# Fitting a nanobody to a bacterial peptidyl-prolyl isomerase

The site on this bacterial peptidyl-prolyl cis-trans isomerase posed a problem of mixed chemistry: aromatic and aliphatic side chains sat beside charged groups and loop backbone. A binder had to cover the greasy surface without stranding the polar atoms around it. All structures and effects here came from a predictive model, and real binding may differ.

Target: MRILSALAFALASAVPSAQTPAPAKLPAPPDVAAPPADATKTVSGLATKVITPGTGKDHPAKDDVVTVHYTGWKTDGTMFDSSVARGKPSSFGVARVIAGFGEGLQLMVPGEKRRLWIPEALAYKGQREPKGMLVFDVQLIDIPTHAPPDVKAPPTDAKKTASGLAYRMLQQGTGGRHPRSNSQVQVHYTGWTTDGKMFDSSVVRGQPAEFALDGVIAGWTEGLQLMFEGEKTRFWIPEKLAYGGKQAPYGLLVFDVELLKIQ

Starting nanobody: QVQLQESGGGLVQPGGSLRLSCAASGSVSSLLAIGWYRQVPGKERELVATIFRANPTLFADSARGRFTISRGNAKNTVYLQMNNLKPEDTAVYYCWSLKDLSPSDNTWGQGTQVTVSS

A model of the two together, with the target as the first chain:
């Protein structure tokens, strides 16, 4: 089944691939018909209400990717899409979602749950289903494009190899083998310079990247051989193991890498 | 392999402006980095400015505040706008690109001369 709601959301997304039971319908909020009097209305006409305060400090920017759980209803209470019903969070570029959703995300902090009443002018503008005002519950889980707190240098408890590569596992993998130096791998990755600027990200592009490990910078060739499938690891790659100072990006490079598949 | 062609160099007086263009044989948004280096005779090439695939820019200290880098409306073009030019900006300016994480996947243009002289 092609999920029309995911495509109708005008979000850059991969085709869903899971062989799962039909998602359960989630009950609409009690205020689905219209924003309540205590909702905050922005100058664009977006109405929002914080449902659960967040614990994070930073807001997504327009050029960020966010990881969320969300559920969307029409004002009659009909659910048209939900990551919660699918049992897995979704990632979206803030600039690539409908305007009201993107504006709402930029008001949020990680950990926050917020309800959005998105006027039709900030949604699909009557040009496609679903039409009319759309109501979303959104929980902001993470902003993976934000620089990690340890982007300036490896923490003292990071592991370090003889070459000077430093690393720290962020998520344990499920596989039992490592890539070899000549392996082809499929990854998601994001790279920053030590000033916190993101210079590249497959997560922003919305599509995994594939590399031959014998053709990438030396820190990647070494680093990914330490990983298992499903693992996510942060690397601090000294300049000599990156581009050698001969061309940009310069200096220590920091990458978060998720090893999706050894091919 | 992307091919790069620079244009817009020339002679300009101190305090003047020039806009350099780089035309790529393909989309610049698919490149990890694209930008400009310059070379004074007898010296190594040095960074002037680059724009990364994720949109942040990097400028040499000598360029910061005076130069801007942007992608053009055509998906194959990058511009370097150079303002308040000084004699020390005289150099051959090269468009440069890096395709991805492979260090051998870089490409250089043929260069365009910029001369800042009274």
């Amino acid at each position: 089944m092609r999920i029309l709601s995911a495509l109708a959301f005008a979000l850059a997304s991969a085709v869903p691939s899971a062989q799962t039971p039909a998602p359960a319908k989630l009950p609409a909020p009690p205020d689905v018909a219209a924003p309540p009097a205590d909702a905050t209305k922005t100058v664009s006409g977006l109405a929002t209400k914080v449902i659960t305060p967040g614990t994070g400090k930073d807001h997504p920017a327009k050029d960020d990717v966010v990881t969320v759980h969300y559920t969307g209803w029409k004002t009659d209470g009909t659910m048209f899409d939900s990551s919660v019903a699918r049992g897995k969070p979704s990632s979206f570029g803030v600039a690539r979602v409908i305007a009201g959703f993107g504006e709402g995300l930029q008001l949020m902090v990680p950990g926050e749950k917020r309800r959005l009443w998105i006027p039709e002018a900030l949604a699909y503008k009557g040009q496609r289903e679903p039409k009319g005002m759309l109501v979303f519950d959104v929980q902001l889980i993470d902003i993976p494009t934000h620089a990690p707190p340890d982007v300036k240098a490896p923490p003292t408890d990071a592991k370090k190899t003889a070459s000077g590569l430093a690393y720290r596992m962020l998520q344990q993998g499920t596989g039992g083998r490592h890539p070899r130096s000549n392996s082809q791998v499929q990854v998601h990755y994001t790279g920053w310079t030590t000033d916190g600027k993101m210079f590249d990200s497959s997560v922003v592009r919305g599509q995994p990247a594939e590399f031959a490990l014998d053709g990438v910078i030396a820190g990647w060739t070494e680093g990914l051989q330490l990983m298992f499938e499903g693992e996510k690891t942060r690397f601090w790659i000294p300049e000599k193991l990156a581009y050698g100072g001969k061309q940009a990006p310069y200096g220590l490079l920091v990458f978060d890498v998720e090893l999706l598949k050894i091919q | 392999q992307v091919q790069l062609q620079e244009s817009g160099g020339g002679l300009v007086q101190p305090g003047g402006s020039l806009r350099l263009s780089c035309a790529a044989s393909g989309s610049v948004s698919s490149l990890l980095a694209i930008g400009w280096y310059r070379q004074v005779p007898g010296k190594e090439r040095e960074l002037v400015a680059t724009i990364f695939r994720a949109n942040p820019t990097l400028f040499a200290d000598s360029a910061r505040g005076r130069f801007t880098i942007s992608r053009g409306n055509a998906k194959n073009t990058v511009y370097l706008q150079m303002n308040n030019l000084k004699p020390e900006d005289t150099a051959v300016y090269y468009c440069w690109s890096l395709k991805d994480l492979s260090p051998s996947d870089n490409t250089w243009g043929q260069g365009t001369q910029v001369t800042v002289s009274s």

Numbering runs sequentially along each chain, with no antibody scheme. Each mutant was compared with its parent, the best design up to that point.

## 1. S102L

Predicted affinity fell with S102L in CDR3. The serine had hydrogen-bonded to the backbone of target G215, which a leucine side chain cannot do. The mutant had no reliable pose, so the cause remained uncertain.

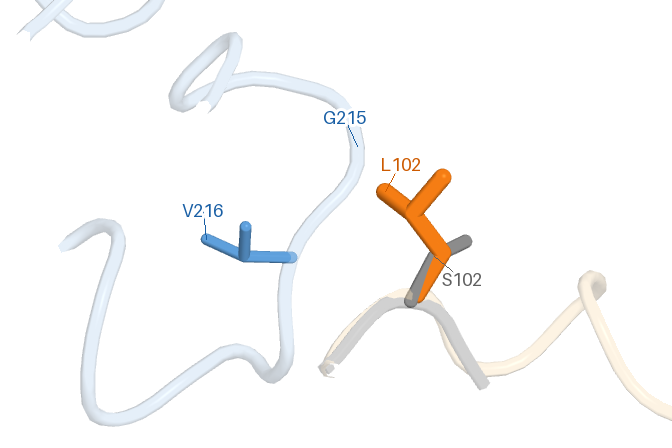
S102L beside target G215 and V216, with the old side chain gray, the new one orange and target residues blue. Here and below, any dashes link polar atoms that lie close in one sampled model; a bond that most other predictions lack is treated as absent in the text.

## 2. F52L

F52L in CDR2 was expected to hurt. The phenyl ring had rested against target F199, A248 and P249. The model could not place the mutant with confidence, but a smaller, branched leucine plausibly covered that patch less well.

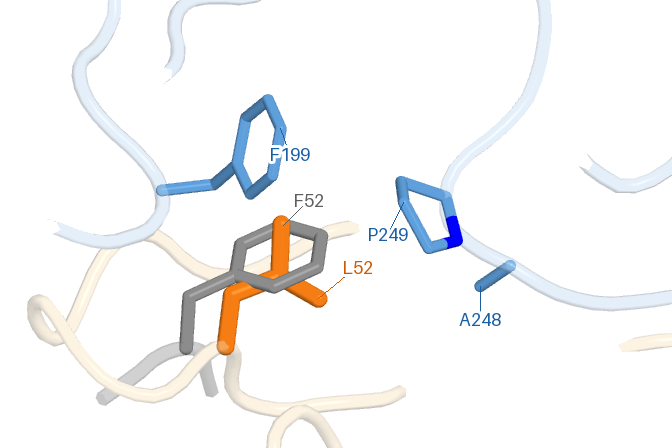
F52L with target F199, A248 and P249.

## 3. W96Q

The predicted effect of W96Q in CDR3 was strongly negative. Tryptophan had lain against target Q247 and A248. No dependable pose emerged, though losing the broad indole probably removed support for that target loop.

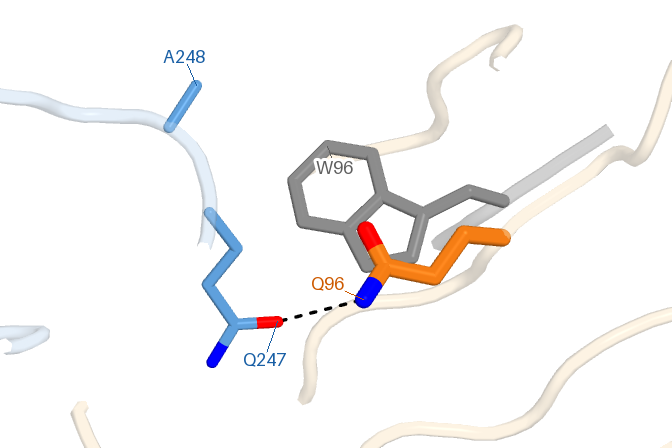
W96Q with target Q247 and A248.

## 4. P103T

P103T in CDR3 ranked worse. Proline had contacted target V216, I217 and Y243. Threonine is more polar and restrains the backbone less, and either may have mattered, but its placement was uncertain.

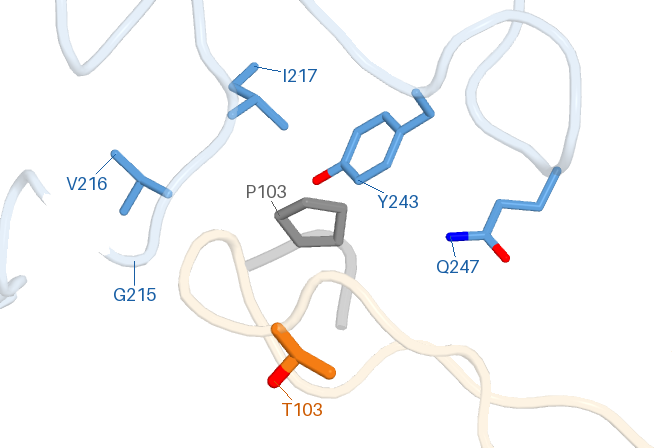
P103T overlaid on the parent's pose, near target V216, I217 and Y243.

## 5. T50L, F52I, S102V

Together, T50L, F52I and S102V were predicted to be very harmful. In the parent, CDR2's T50 had only grazed target A248, while F52 supplied ring packing and S102 a hydrogen bond. With three changes and no trustworthy pose, the loss could not be apportioned.

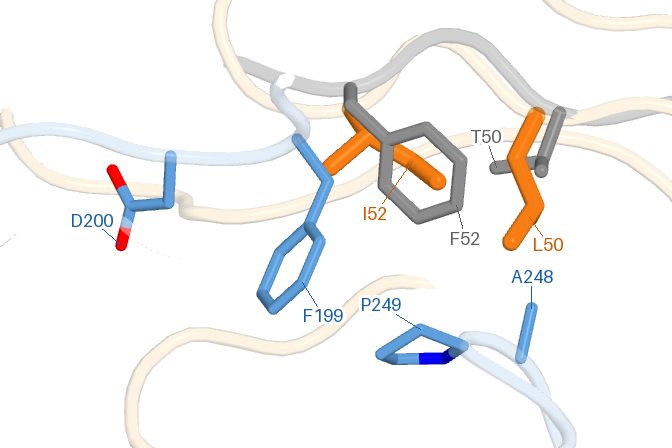
F52I and T50L overlaid on the parent's pose, near target F199, A248 and P249.

## 6. F52W, L101S, P103T

Predicted affinity dropped sharply with F52W, L101S and P103T. CDR3's L101 had sat in a pocket formed by target Y189, F211, V216, W220 and F255. Serine would likely leave that pocket underfilled, but the pose was unresolved and P103T had already ranked worse alone.

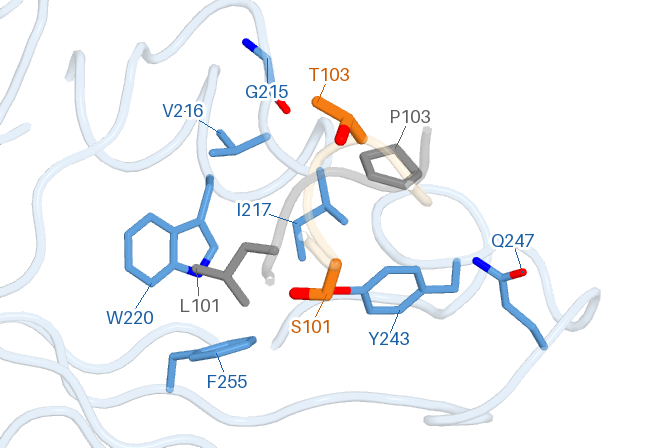
L101S and P103T overlaid on the parent's pose, near target V216, I217, W220, Y243 and F255.

## 7. A54F

A54F in CDR2 ranked far worse. Alanine had fitted against target M198, F199 and D200, with a backbone-to-backbone hydrogen bond to F199. So close an approach probably left no room for a ring, although no credible pose confirmed this.

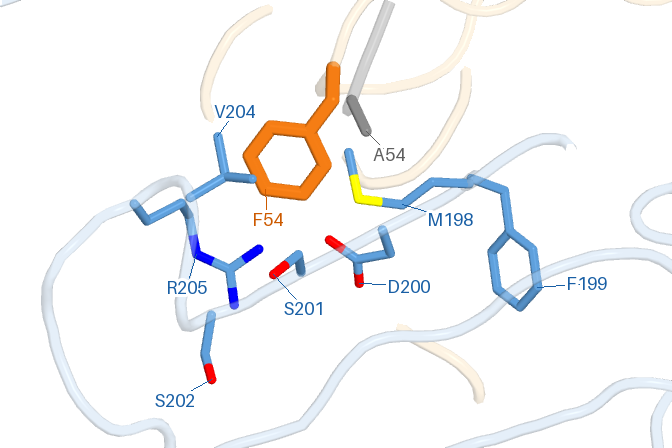
A54F overlaid on the parent's pose, near target M198, F199, D200 and R205.

## 8. P56G

P56G in CDR2 was expected to hurt badly. Proline had leaned on target K197 and M198. The mutant's position was unclear, but glycine offers no side chain and may have made the loop too flexible.

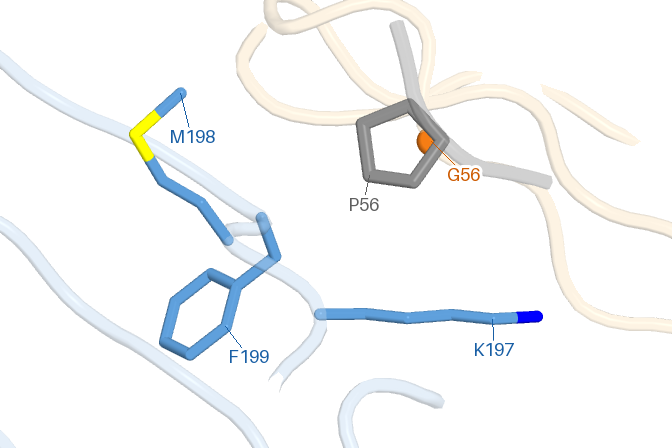
P56G overlaid on the parent's pose, near target K197, M198 and F199.

## 9. P56Y

Predicted affinity rose with P56Y, and this mutant became the parent. Tyrosine kept the contact with target K197 but gave up M198. An aromatic face can lie along a lysine's hydrocarbon stem, which may explain the gain. Proline's rigidity was apparently dispensable when a suitable side chain replaced it.

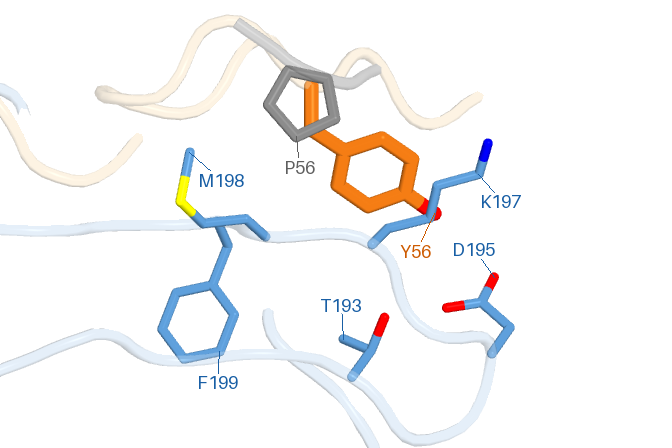
P56Y with target T193, K197, M198 and F199.

## 10. S102K

S102K was predicted to be helpful and was carried forward. Lysine packed against target G215 in place of serine's hydrogen bond, so that bond was not essential. A flexible chain with a water-friendly tip may suit this spot better than leucine, but the contacts alone did not explain the gain.

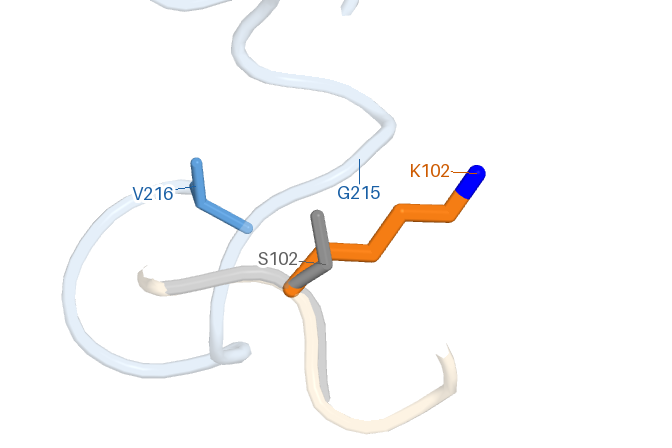
S102K beside target G215 and V216.

## 11. F52M

F52M ranked much worse. Methionine still reached target F199 and P249 but lost A248, and binder A54 no longer touched target D200. As with leucine, hydrophobicity seemed a poor substitute for the ring's shape.

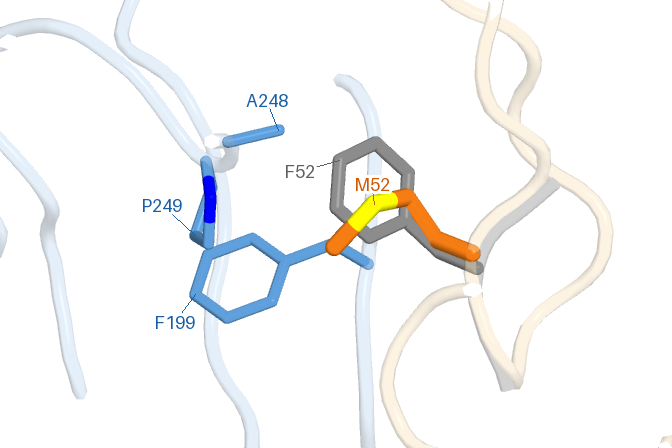
F52M with target F199, A248 and P249.

## 12. V28I, Y56S, L58T

The combination of V28I, Y56S and L58T had a large negative predicted effect. CDR1 position 28 made no consistent target contact before or after. S56 stayed against target K197 and added a hydrogen bond to the M198 backbone, and binder T57 and P103 gained backbone hydrogen bonds. However, T58 in CDR2 lost leucine's packing on target Y250. That loss may have outweighed the new bonds, though no change was isolated.

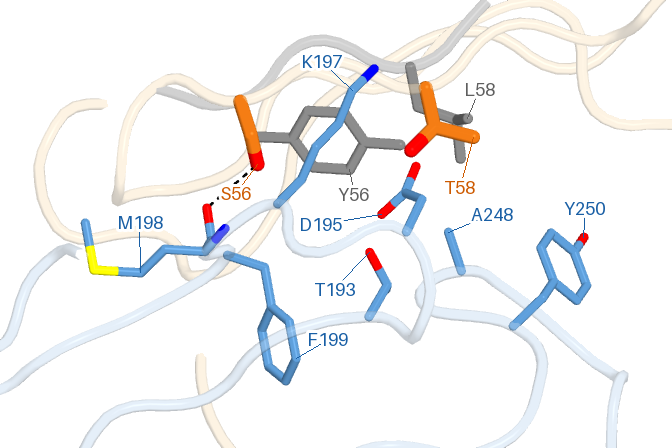
Y56S and L58T with target K197, M198 and Y250.

## 13. L101Y, K102R, P103W

L101Y, K102R and P103W lowered predicted affinity steeply. Y101 reached target Y189 and hydrogen-bonded to D200, but lost V216 and W220. R102 touched target G215 as lysine had. W103 gave up proline's contacts with target I217 and Y243, only brushing G215 and V216. The pose shifted, suggesting that the bulkier loop no longer seated well.

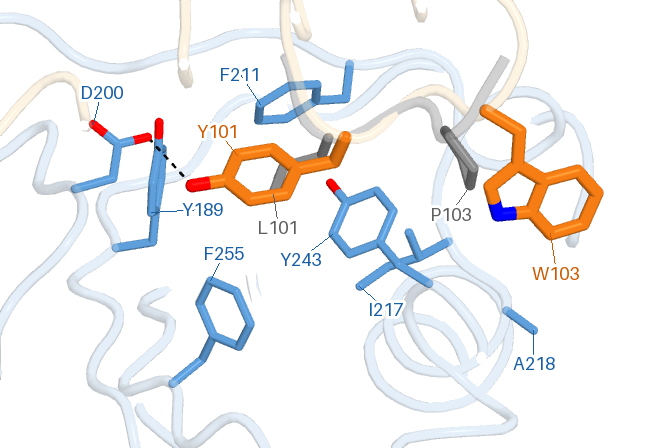
L101Y and P103W with target Y189, D200, F211, I217, Y243 and F255.

## 14. Y56V, W96M, L98M

The mutant carrying Y56V, W96M and L98M ranked far below its parent. V56 touched target K197 and M198, and CDR3's M98 kept leucine's contact with Y243. M96 retained target Q247 but lost A248. Binder N106 gained a hydrogen bond to Q247, while framework Y37 lost its bond to target Y250 and A54 lost contact with D200. The result fitted a need for tryptophan at 96 without proving it.

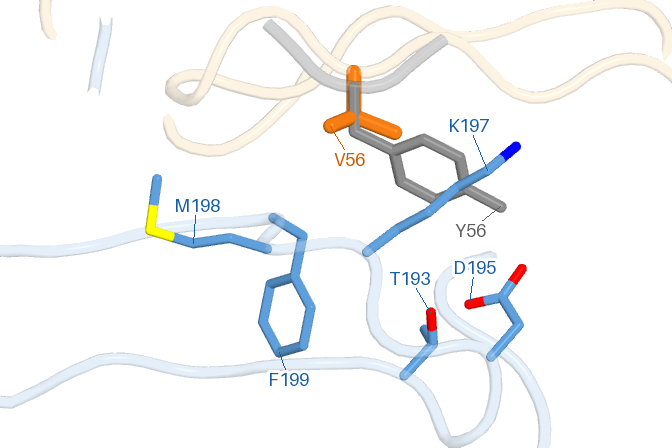
Y56V with target T193, K197, M198 and F199.

## 15. Y56S, L58Q, L98K

Y56S, L58Q and L98K were jointly expected to help, and all were kept. S56 again touched target K197 and bonded to the M198 backbone. Q58 preserved packing on target Y250, added P249 and hydrogen-bonded to the Y250 backbone. K98 stayed against target Y243 and gained a hydrogen bond to Q247.

Elsewhere, binder L101 regained target Y189 and a backbone bond to Y243, and P103 bonded to Q247. Binder Y37, R53 and A54 each lost a contact. Long side chains with polar tips probably suited 58 and 98 because they could both pack and bond. Since Y56S also appeared in mutant 12, it did not ensure a gain by itself.

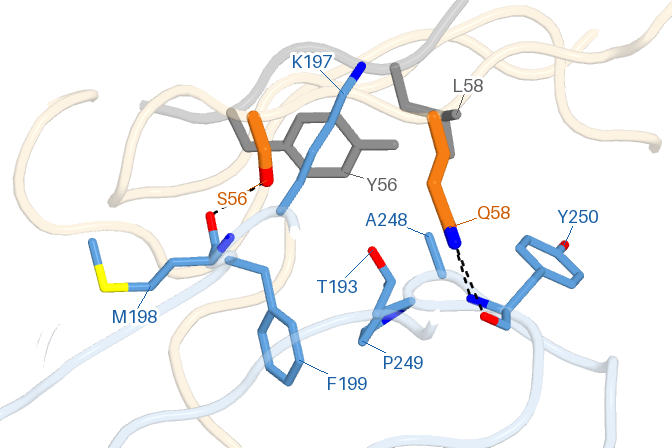
Y56S and L58Q with target K197, M198, P249 and Y250.

## 16. F52I

F52I was predicted to be severely harmful. Isoleucine touched the same target residues as phenylalanine, and binder L32, T50 and W96 even gained contacts. Yet A54 lost both its packing and its backbone bond with target F199, and R53 came away from target R205. The ring may therefore also have helped position CDR2.

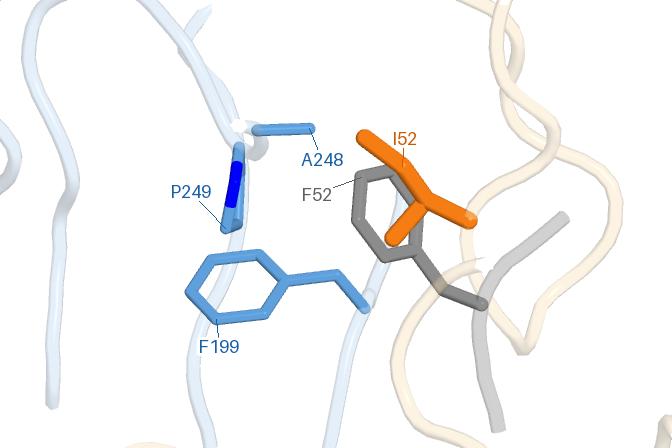
F52I with target F199, A248 and P249.

## What this target wants

The best design was mutant 15, which carried P56S, L58Q, L98K and S102K relative to the start. It ranked far above the starting nanobody, with a confidently predicted interface.

Final nanobody: QVQLQESGGGLVQPGGSLRLSCAASGSVSSLLAIGWYRQVPGKERELVATIFRANSTQFADSARGRFTISRGNAKNTVYLQMNNLKPEDTAVYYCWSKKDLKPSDNTWGQGTQVTVSS

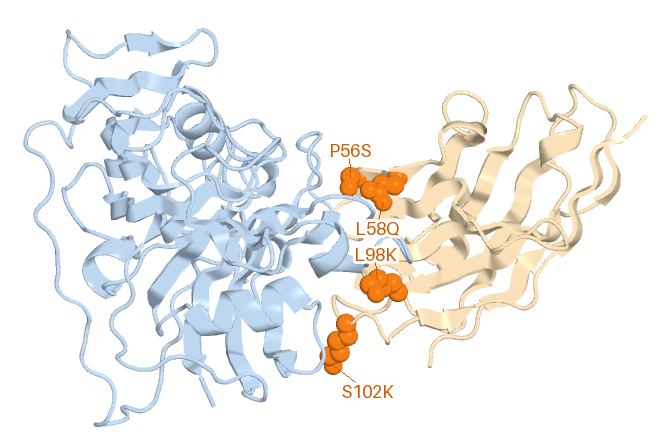
The final complex, with the target pale blue, the binder pale orange and side chains that differ from the start as orange spheres.

The predictions favored keeping the binder's core: phenylalanine at 52 against target F199, A248 and P249, a small alanine at 54 beside the F199 backbone, tryptophan at 96 against A248, and proline at 103 against V216, I217 and Y243. Leucine at 101 occupied the aromatic pocket, though it was only replaced in combinations. Binder R53's salt bridge to target D200 and Y37's bonds to A248 and Y250 were also present, but neither residue was varied.

Around that core, the model preferred side chains that could pack while offering a polar group: tyrosine at 56, or serine there together with glutamine at 58 and lysine at 98. It also preferred lysine at 102, although that residue had no steady contact in the final complex. It disfavored aliphatic replacements at 52, a ring at 54, glycine at 56, glutamine at 96, leucine at 102 and threonine at 103. New hydrogen bonds did not rescue mutants that also gave up packing on target Y250 or in the pocket.